Antibody variants against the monooxygenase YdhR

The target was the bacterial monooxygenase YdhR: MKQLLVFEFPSTGPFGPEAEAAYADLADDIAGQEGLVWKVWTEDPQREVAGGVYLFADEASARAYVEKHTARLAGFGITDITATAYEVNEGLSRVDHALLER

The starting antibody Fv, numbered sequentially along each chain, was: VH: QVQLVESGGGVVRPGRSLRLSCAASGFSISKFKMNWVRQAPGKGLEWVAYIRGHAGRKYYRDSVKGRFTISRDDSKNTLYLQMNSLRTEDTAVYYCARRGPPFSDDPDADDGMDVWGLGTTVTVSS VL: DIVMTQSPLSLSVTPGEPASISCRSSQSLQLPFIPTYFDWYLQKPGHSPQLLIYLVSNRASGVPDRFSGSGSGTEYTLKISRVEAEDVGVYYCMQDHLGRITFGQGTKLEIK

A model of the two together, with the target as the first chain:
């Protein structure tokens, strides 16, 4: 069963092109995460938040990533992490052109 | 055997152009961050530019931005630096260096500038 | 751009004695989720630079264990537990922040 994860946490930057430069290696590493279908990197500099929306192929891979990523954030002192997992309605999502497979 | 060989240096007057080449052997440059680093006579190391693997996003020091262009030809396994509008302060030995990403577990590469060429000399003088 | 300030700029060391080189950055090099992109390089007389330490504390392949790196934030240190004649040269620290690389000004190590 596919899982959609929504992460959000406080961030004062970097954002935009600076974030692309700073986190390019991490983005490459995440691209190899087992069970990941895709990630959309999210940011809102005005509200000082950053995050991501992830689609995972199954609940087990999603849970493993949540544990890894939350520990990574905590290790950098980021404590106001919002992480929410959702089941995907695949039928409705495909009508609206969602890419649910790699 | 992993190797980088620079060429294309020379003596030119200010305002002229040169193109440096760096031929790589023993690895694919398309998988690494490829750098140009220069060293003026009697001075320290100064980073000039790099190009990332695959999609090839490019980064430059401010003093060369708009004048220098880094590029690569993956089929020739060769890195280039096109240097336009040369100035006397561009006089240096130019090194080619490969750099691994920090998350790699490749046993043949370290996550730093682990392979350097011997350099090619550029002299800009009137 | 981040300024990297090395200290001392010159060292004269008796063989077998320890040496220590520091590098201070003008701002913290640490960012969430990624390792700190901080390296040490040695340029022996008449040679190209060579990697000694990457990601603050990891020794490059073939580098003797008498070399060690440490640090965080704005302060980083290279230590040589027992200096040997082959360690002569200029040591450079290097950082990469937001895709922009800078080197320290170099520390020349000589044998007394």
């Amino acid at each position: 069963m596919k899982q959609l994860l929504v992460f959000e946490f406080p961030s004062t930057g970097p954002f935009g092109p600076e974030a692309e430069a700073a986190y390019a290696d991490l983005a490459d590493d995440i691209a190899g995460q087992e069970g990941l279908v895709w990630k959309v990197w999210t940011e809102d500099p005005q509200r000082e938040v950053a995050g991501g929306v992830y689609l995972f192929a199954d609940e087990a891979s999603a849970r493993a990533y949540v544990e890894k990523h939350t520990a990574r954030l905590a290790g950098f002192g980021i404590t106001d992490i919002t992480a929410t997992a959702y089941e995907v309605n695949e039928g409705l999502s495909r009508v609206d052109h969602a890419l649910l497979e790699r | 055997q992993v190797q980088l060989v620079e060429s294309g240096g020379g003596v030119v007057r200010p305002g002229r152009s040169l193109r440096l080449s760096c031929a790589a052997s023993g690895f694919s440059i398309s998988k690494f961050k490829m750098n140009w680093v220069r060293q003026a006579p009697g001075k320290g190391l100064e980073w000039v530019a790099y190009i990332r693997g695959h999609a090839g996003r490019k980064y430059y020091r401010d003093s060369v931005k708009g004048r220098f262009t880094i590029s690569r030809d993956d089929s020739k396994n060769t890195l280039y630096l096109q240097m336009n509008s040369l100035r006397t302060e561009d006089t240096a030995v130019y090194y080619c260096a490969r750099r691994g990403p920090p998350f790699s577990d490749d046993p043949d590469a370290d996550d730093g500038m682990d392979v350097w060429g011997l350099g090619t000399t550029v002299t800009v003088s009137s | 751009d981040i300024v990297m300030t090395q200290s001392p700029l010159s060292l004269s060391v008796t063989p077998g004695e320890p040496a220590s080189i520091s590098c201070r950055s003008s701002q913290s090099l640490q960012l969430p989720f990624i390792p700190t992109y901080f390296d040490w390089y040695l340029q022996k007389p008449g040679h190209s630079p060579q990697l000694l330490i990457y990601l603050v504390s990891n020794r490059a392949s073939g580098v003797p264990d008498r070399f060690s790196g440490s640090g965080s934030g704005t302060e980083y240190t290279l230590k040589i537990s027992r200096v040997e004649a082959e360690d002569v040269g200029v040591y450079y620290c290097m950082q990469d922040h937001l895709g922009r690389i800078t080197f320290g000004q170099g520390t020349k190590l000589e044998i007394k």

All structures and binding effects described here came from computation rather than experiment.

The first mutant changed light-chain leucine 31, which rested on target Pro14, to threonine, and light-chain glycine 99, which grazed target Ala21, to alanine. Predicted binding was weaker. Thr31 touched target Pro14 and Tyr23, and Ala99 still grazed Ala21, so the contacts did not explain the decline.

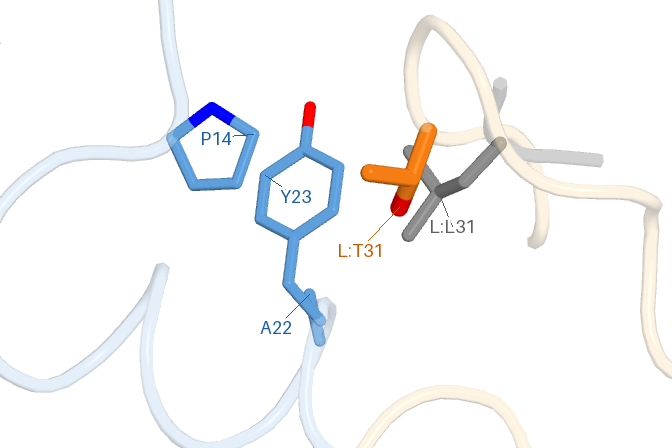
Light-chain leucine 31 (gray) to threonine (orange), with target Pro14, Ala22 and Tyr23 in blue. These views use one predicted model apiece and draw its polar contacts as dashes; some don't hold up in repeat predictions, and the text doesn't count them.

Light-chain phenylalanine 33, nestled among target Phe9, Tyr23, Leu73 and Ile78, was changed to glycine. The mutant scored below the parent sequence. It could not be placed reliably, but losing the side chain probably removed contact and loosened the loop.

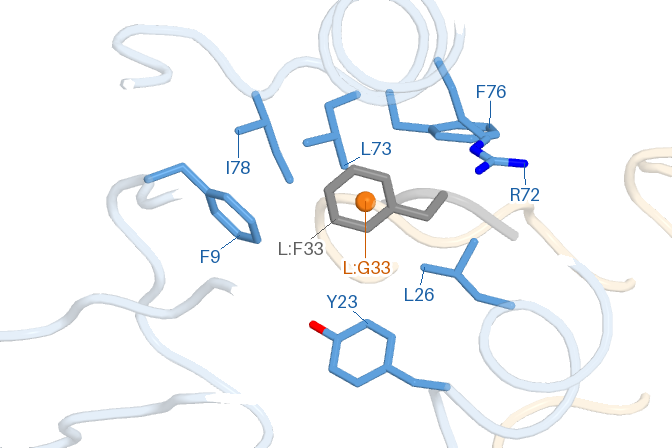
Light-chain phenylalanine 33 to glycine, with target Phe9, Tyr23, Leu73 and Ile78.

Light-chain phenylalanine 33 to methionine was then paired with light-chain isoleucine 34 to phenylalanine; the isoleucine had touched target Tyr23 and Leu26. Predicted binding was much weaker. The binding geometry was uncertain, but keeping both positions hydrophobic was evidently not enough.

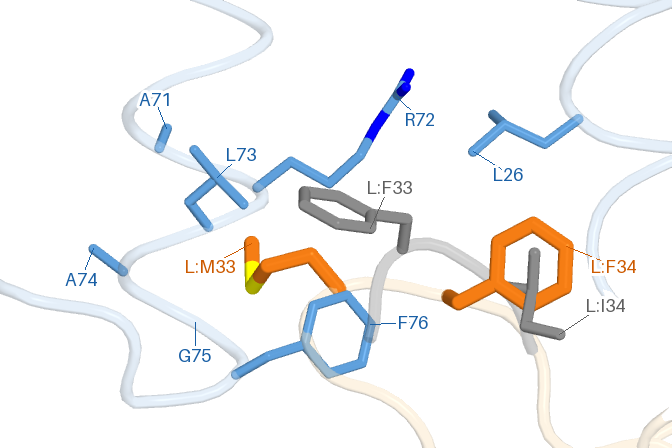
Light-chain phenylalanine 33 to methionine and isoleucine 34 to phenylalanine, overlaid on the parent pose near target Leu26, Leu73 and Phe76.

Another mutant combined light-chain phenylalanine 33 to asparagine with heavy-chain proline 107 to glutamate, the latter at a site without lasting target contact. The pair was predicted to diminish binding. Asn33 kept only target Ile78, and Glu107 found no steady partner. The antibody shifted, gaining a salt bridge to target Lys68 but losing one to Glu20 and a hydrogen bond to Tyr23.

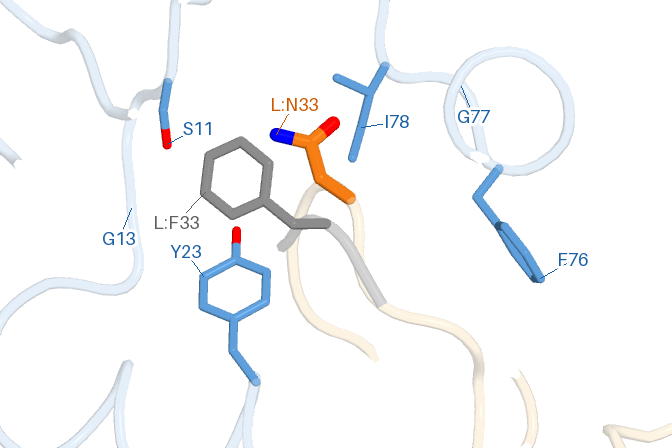
Light-chain phenylalanine 33 to asparagine near target Tyr23 and Ile78, with the parent overlaid on the new pose.

Light-chain phenylalanine 33 to asparagine was also tried with light-chain leucine 31 to tyrosine, at the contact with target Pro14. This scored below the parent sequence. No dependable structure emerged, and the two effects could not be separated.

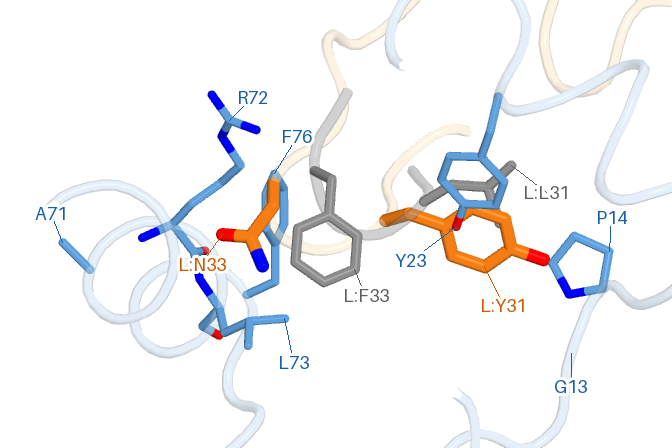
Light-chain phenylalanine 33 to asparagine and leucine 31 to tyrosine, overlaid on the parent pose near target Pro14 and Tyr23.

Next came light-chain leucine 31 to tryptophan and light-chain proline 32 to leucine. The proline's backbone had hydrogen-bonded to target Tyr23. Predicted binding was far weaker, and the placement was uncertain. Added bulk or loss of the proline's rigidity may have disturbed the loop.

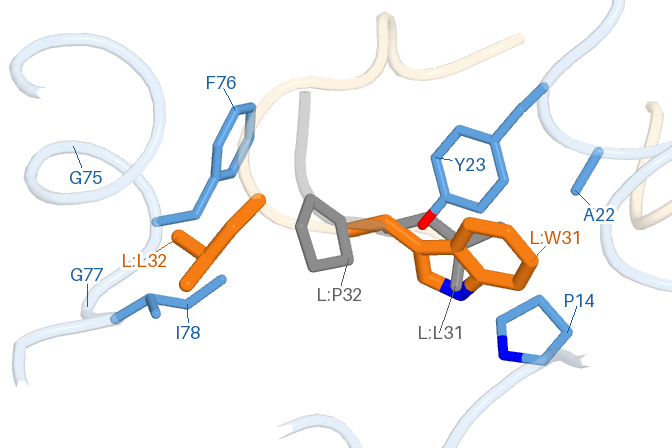
Light-chain leucine 31 to tryptophan and proline 32 to leucine, overlaid on the parent pose near target Pro14 and Tyr23.

Heavy-chain proline 101, which had no steady target partner, was changed to asparagine, and light-chain isoleucine 34, against target Tyr23 and Leu26, to leucine. The pair was predicted to boost binding, and this mutant became the parent sequence. Asn101 lay against target Asp25 and hydrogen-bonded to its backbone, while Leu34 met target Ala22 and Tyr23. Either the new bond, which proline cannot donate, or the reshaped hydrophobic contact could have helped.

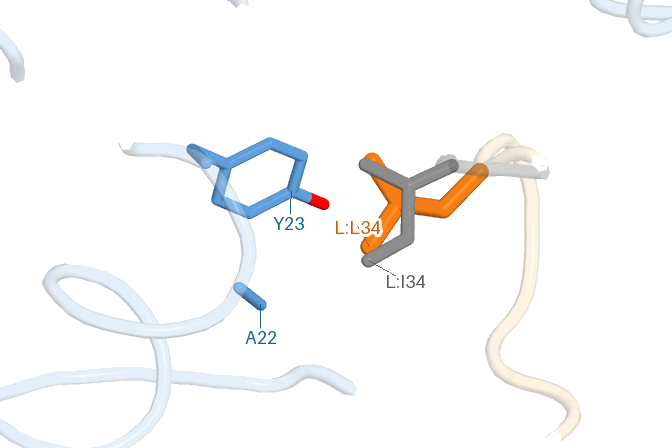
Light-chain isoleucine 34 to leucine near target Ala22 and Tyr23, with the earlier antibody overlaid on the new pose.

Light-chain proline 32, now only brushing target Tyr23, was changed to leucine, and light-chain tyrosine 37, hydrogen-bonded to target Asp25, to phenylalanine. Predicted binding was weaker. Leu32 reached target Phe9 and Ile78 and made a backbone hydrogen bond to Tyr23, but Phe37 scarcely met Asp25. Losing the hydroxyl's bond to that acidic residue may have outweighed the gains.

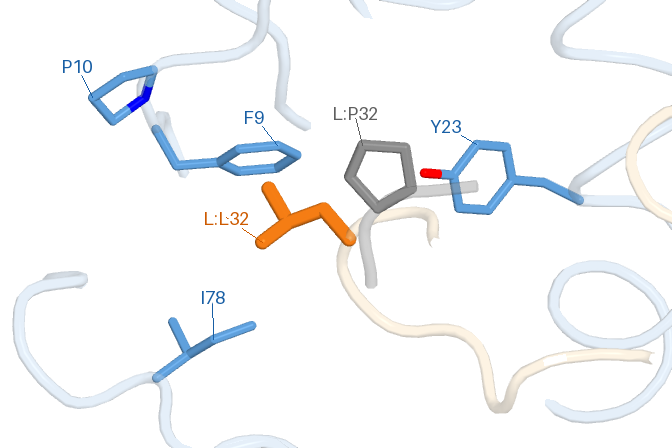
Light-chain proline 32 to leucine, with target Phe9, Tyr23 and Ile78.

Heavy-chain arginine 52 to lysine was combined with heavy-chain phenylalanine 103 to methionine. The arginine had formed salt bridges with target Asp25 and Asp28, and the phenylalanine had touched target Asp25, Leu26, Asp29, Arg72 and Phe76. The mutant scored far below the parent sequence and gave no trustworthy structure. A flexible methionine may have filled the ring's space poorly, although neither substitution was tested alone.

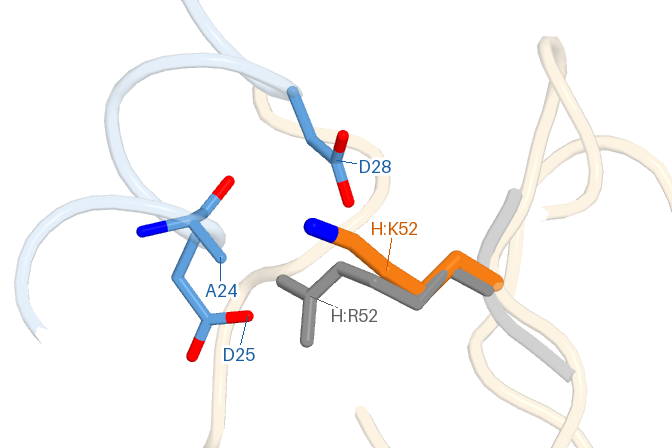
Heavy-chain arginine 52 to lysine, overlaid on the parent pose near target Asp25 and Asp28.

Light-chain phenylalanine 33, by now resting only on target Ile78, was changed to asparagine on its own. Predicted binding was stronger, and the substitution was kept. Asn33 touched target Phe76 and Ile78 and hydrogen-bonded to the Phe76 backbone, probably anchoring the loop. The earlier mutants carrying it had a different parent and a second substitution, either of which could explain their different results.

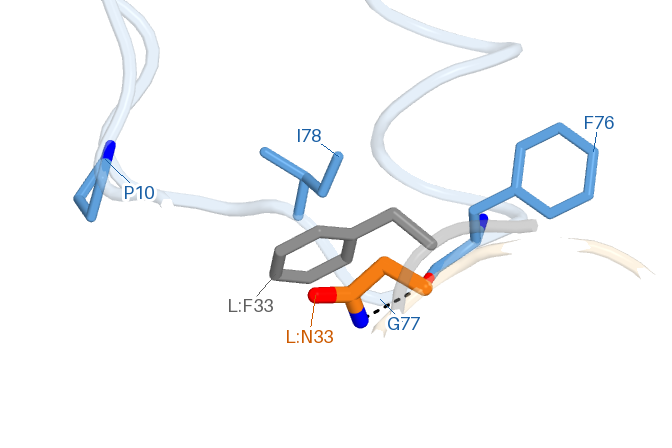
Light-chain phenylalanine 33 to asparagine, with target Phe76, Gly77 and Ile78.

Light-chain proline 35, against target Phe76, was changed to valine, and light-chain tyrosine 37, bonded to target Asp25, to arginine. Together they were predicted to diminish binding sharply. Val35 still touched Phe76, and Arg37 made a salt bridge to Asp25 and a hydrogen bond to the target Ala22 backbone. However, light-chain Asn33 lost its bond to Phe76, suggesting that loop geometry mattered more than another charge pair.

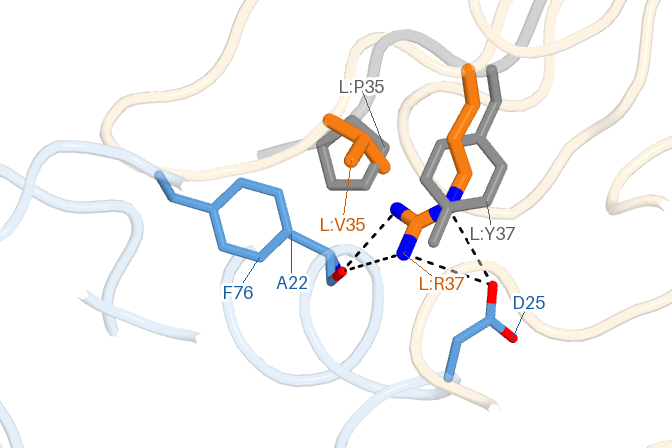
Light-chain tyrosine 37 to arginine and proline 35 to valine, with target Ala22, Asp25 and Phe76.

Heavy-chain arginine 52, the partner of target Asp25 and Asp28, was changed to asparagine. Predicted binding was essentially unchanged, and the parent sequence was retained. Asn52 touched Asp28, while the backbones of heavy-chain Gly53 and His54 gained hydrogen bonds to it, perhaps offsetting the lost salt bridges.

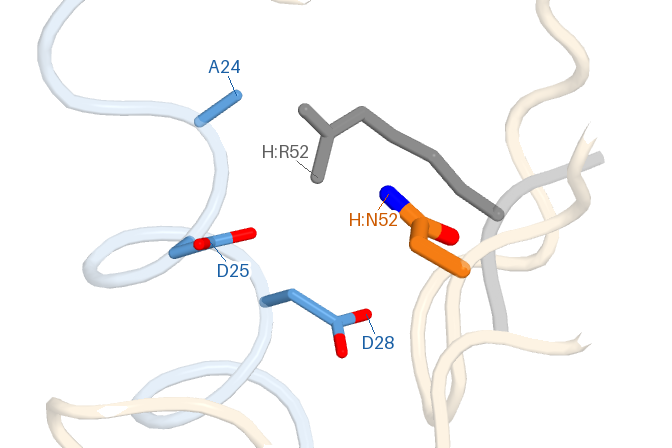
Heavy-chain arginine 52 to asparagine, with target Ala24, Asp25 and Asp28.

Heavy-chain phenylalanine 103, against target Asp25, Leu26 and Phe76, was changed to tyrosine, as was light-chain leucine 34, against target Pro14 and Tyr23. The mutant scored below the parent sequence. Tyr103 made broad contact but lacked the backbone hydrogen bond to target Arg72, and Tyr34 rested only on target Ala22. Either change could have contributed.

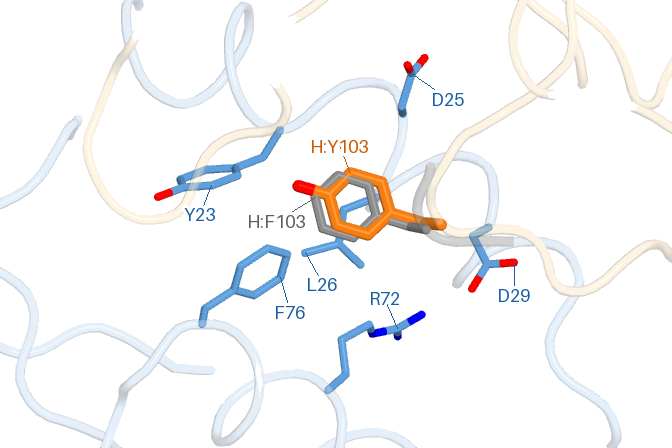
Heavy-chain phenylalanine 103 to tyrosine, with target Asp25, Leu26, Arg72 and Phe76.

Light-chain leucine 34 to tyrosine was then tested alone. Predicted binding was much weaker. Tyr34 touched target Ala22 and Tyr23 and bonded to the Ala22 backbone, but heavy-chain His54 lost its bond to target Asp28, and light-chain Leu98 left target Ala21. The larger ring may have been accommodated at the expense of other contacts.

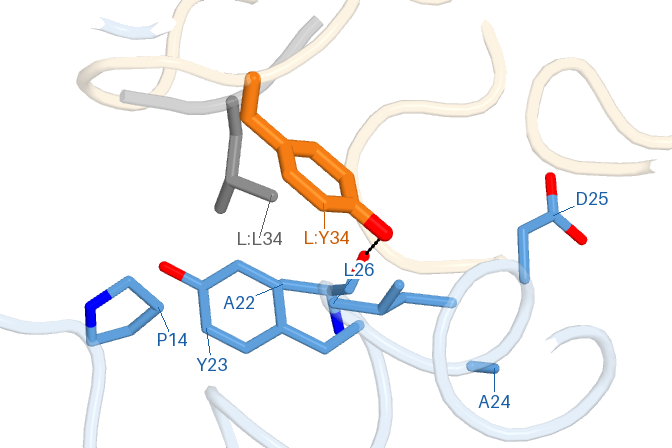
Light-chain leucine 34 to tyrosine, with target Pro14, Ala22 and Tyr23.

Light-chain leucine 31, which skimmed target Pro14, Glu18 and Ala22, was changed to aspartate. This was predicted to diminish binding. Asp31 held no lasting contact, and light-chain Leu34 and Leu98 lost touch with Pro14 and Glu18, respectively. The acidic target surface may have repelled the new carboxylate.

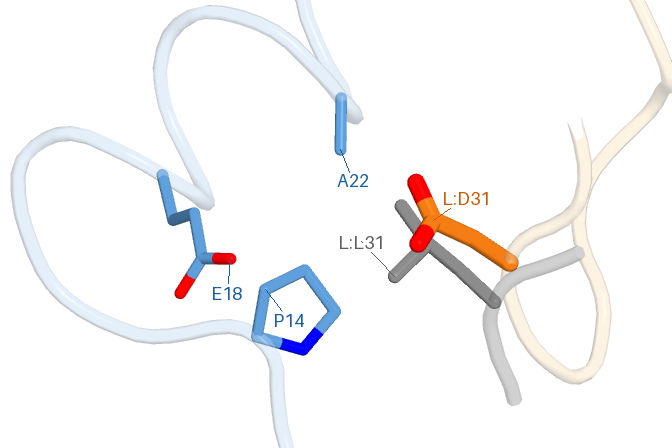
Light-chain leucine 31 to aspartate, with target Pro14, Glu18 and Ala22.

Heavy-chain asparagine 101, bonded to the target Asp25 backbone, was changed to glycine, and light-chain leucine 98, against target Glu18, Ala21 and Ala22, to phenylalanine. The result scored far below the parent sequence. Its structure was uncertain, but glycine could not supply the side-chain amide, and the ring may have fitted poorly against the helix.

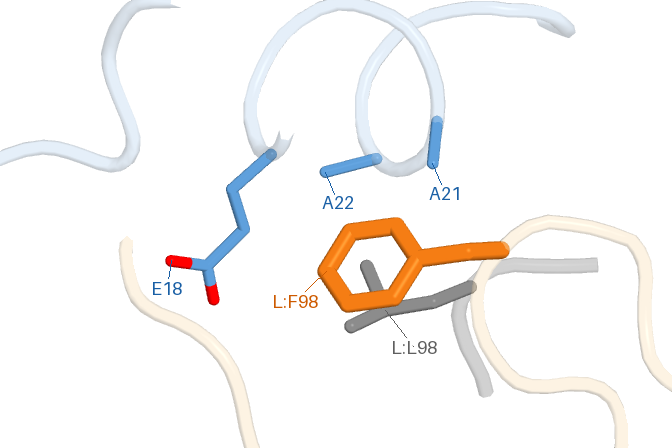
Light-chain leucine 98 to phenylalanine, overlaid on the parent pose near target Glu18, Ala21 and Ala22.

Heavy-chain glycine 53, which grazed target Asp28, and heavy-chain aspartate 111, which lacked steady target contact, were both changed to proline. The mutant scored above the parent sequence and replaced it. Pro53 settled against Asp28, while Pro111 made no lasting contact. Closer packing, stiffer loops or less negative charge could each have helped.

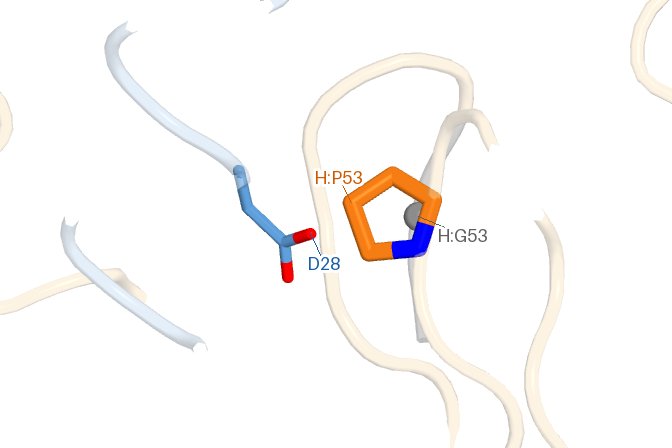
Heavy-chain glycine 53 to proline, with target Asp28.

Light-chain leucine 34, on target Tyr23, was changed to aspartate, and light-chain leucine 98, on target Ala21 and Ala22, to tyrosine. Predicted binding was weaker. Tyr98 kept both contacts and hydrogen-bonded to target Glu18, but Asp34 made only glancing contact, and light-chain Asn33 lost its bond to target Phe76. Trading hydrophobic packing for a charge was a plausible cause.

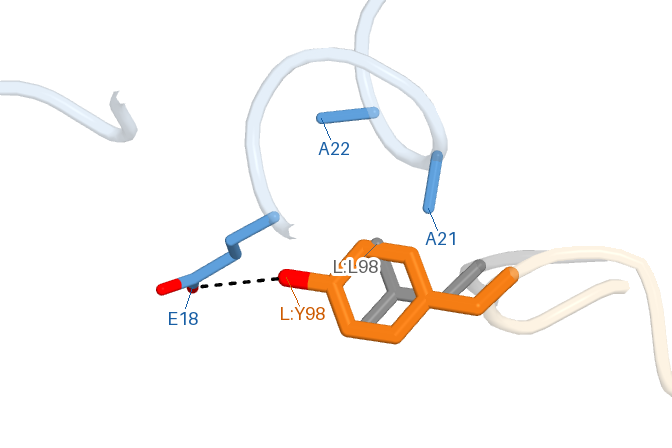
Light-chain leucine 98 to tyrosine, with target Glu18, Ala21 and Ala22.

The best design carried heavy-chain Pro53, Asn101 and Pro111 with light-chain Asn33 and Leu34. Its interface was modelled with confidence, and its predicted binding was far stronger than that of the starting antibody.

Its sequence was: VH: QVQLVESGGGVVRPGRSLRLSCAASGFSISKFKMNWVRQAPGKGLEWVAYIRPHAGRKYYRDSVKGRFTISRDDSKNTLYLQMNSLRTEDTAVYYCARRGNPFSDDPDADPGMDVWGLGTTVTVSS VL: DIVMTQSPLSLSVTPGEPASISCRSSQSLQLPNLPTYFDWYLQKPGHSPQLLIYLVSNRASGVPDRFSGSGSGTEYTLKISRVEAEDVGVYYCMQDHLGRITFGQGTKLEIK

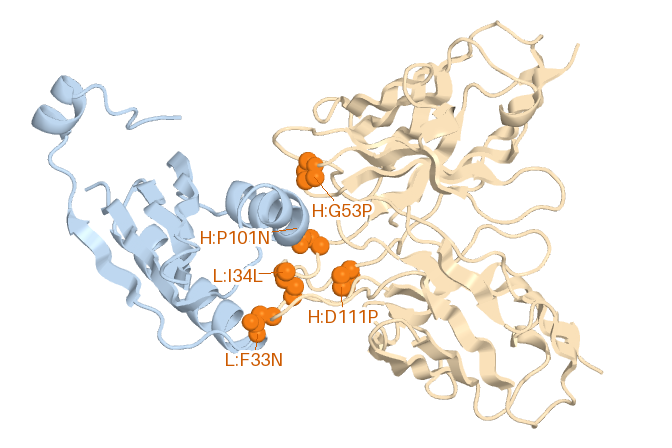
The final complex, with the target pale blue, the antibody pale orange and side chains differing from the start as orange spheres.

Overall, the predictions favored polar partners around target Asp25 and Asp28, flanked by closely fitted hydrophobic residues. Asp25 was held by heavy-chain Lys33, Arg52 and Asn101 and light-chain Tyr37, and Asp28 by heavy-chain Arg52, Pro53 and His54, although asparagine served about equally at position 52. Heavy-chain Phe103 laid an aromatic ring against target Leu26 and Phe76. On the light chain, the preferred design had leucines at 34 and 98 against target Ala21 to Tyr23, and a small amide at 33 bonded to the target Phe76 backbone.

The predictions disfavored tyrosine at light-chain 34, aspartate at light-chain 31 and glycine at light-chain 33. Evidence from paired substitutions argued less firmly against aromatic rings at light-chain 31 or 98, and against replacing light-chain Pro32, Pro35 or Tyr37, or heavy-chain Asn101 or Phe103. An added hydrogen bond or salt bridge often failed to improve predicted binding when existing ones were lost.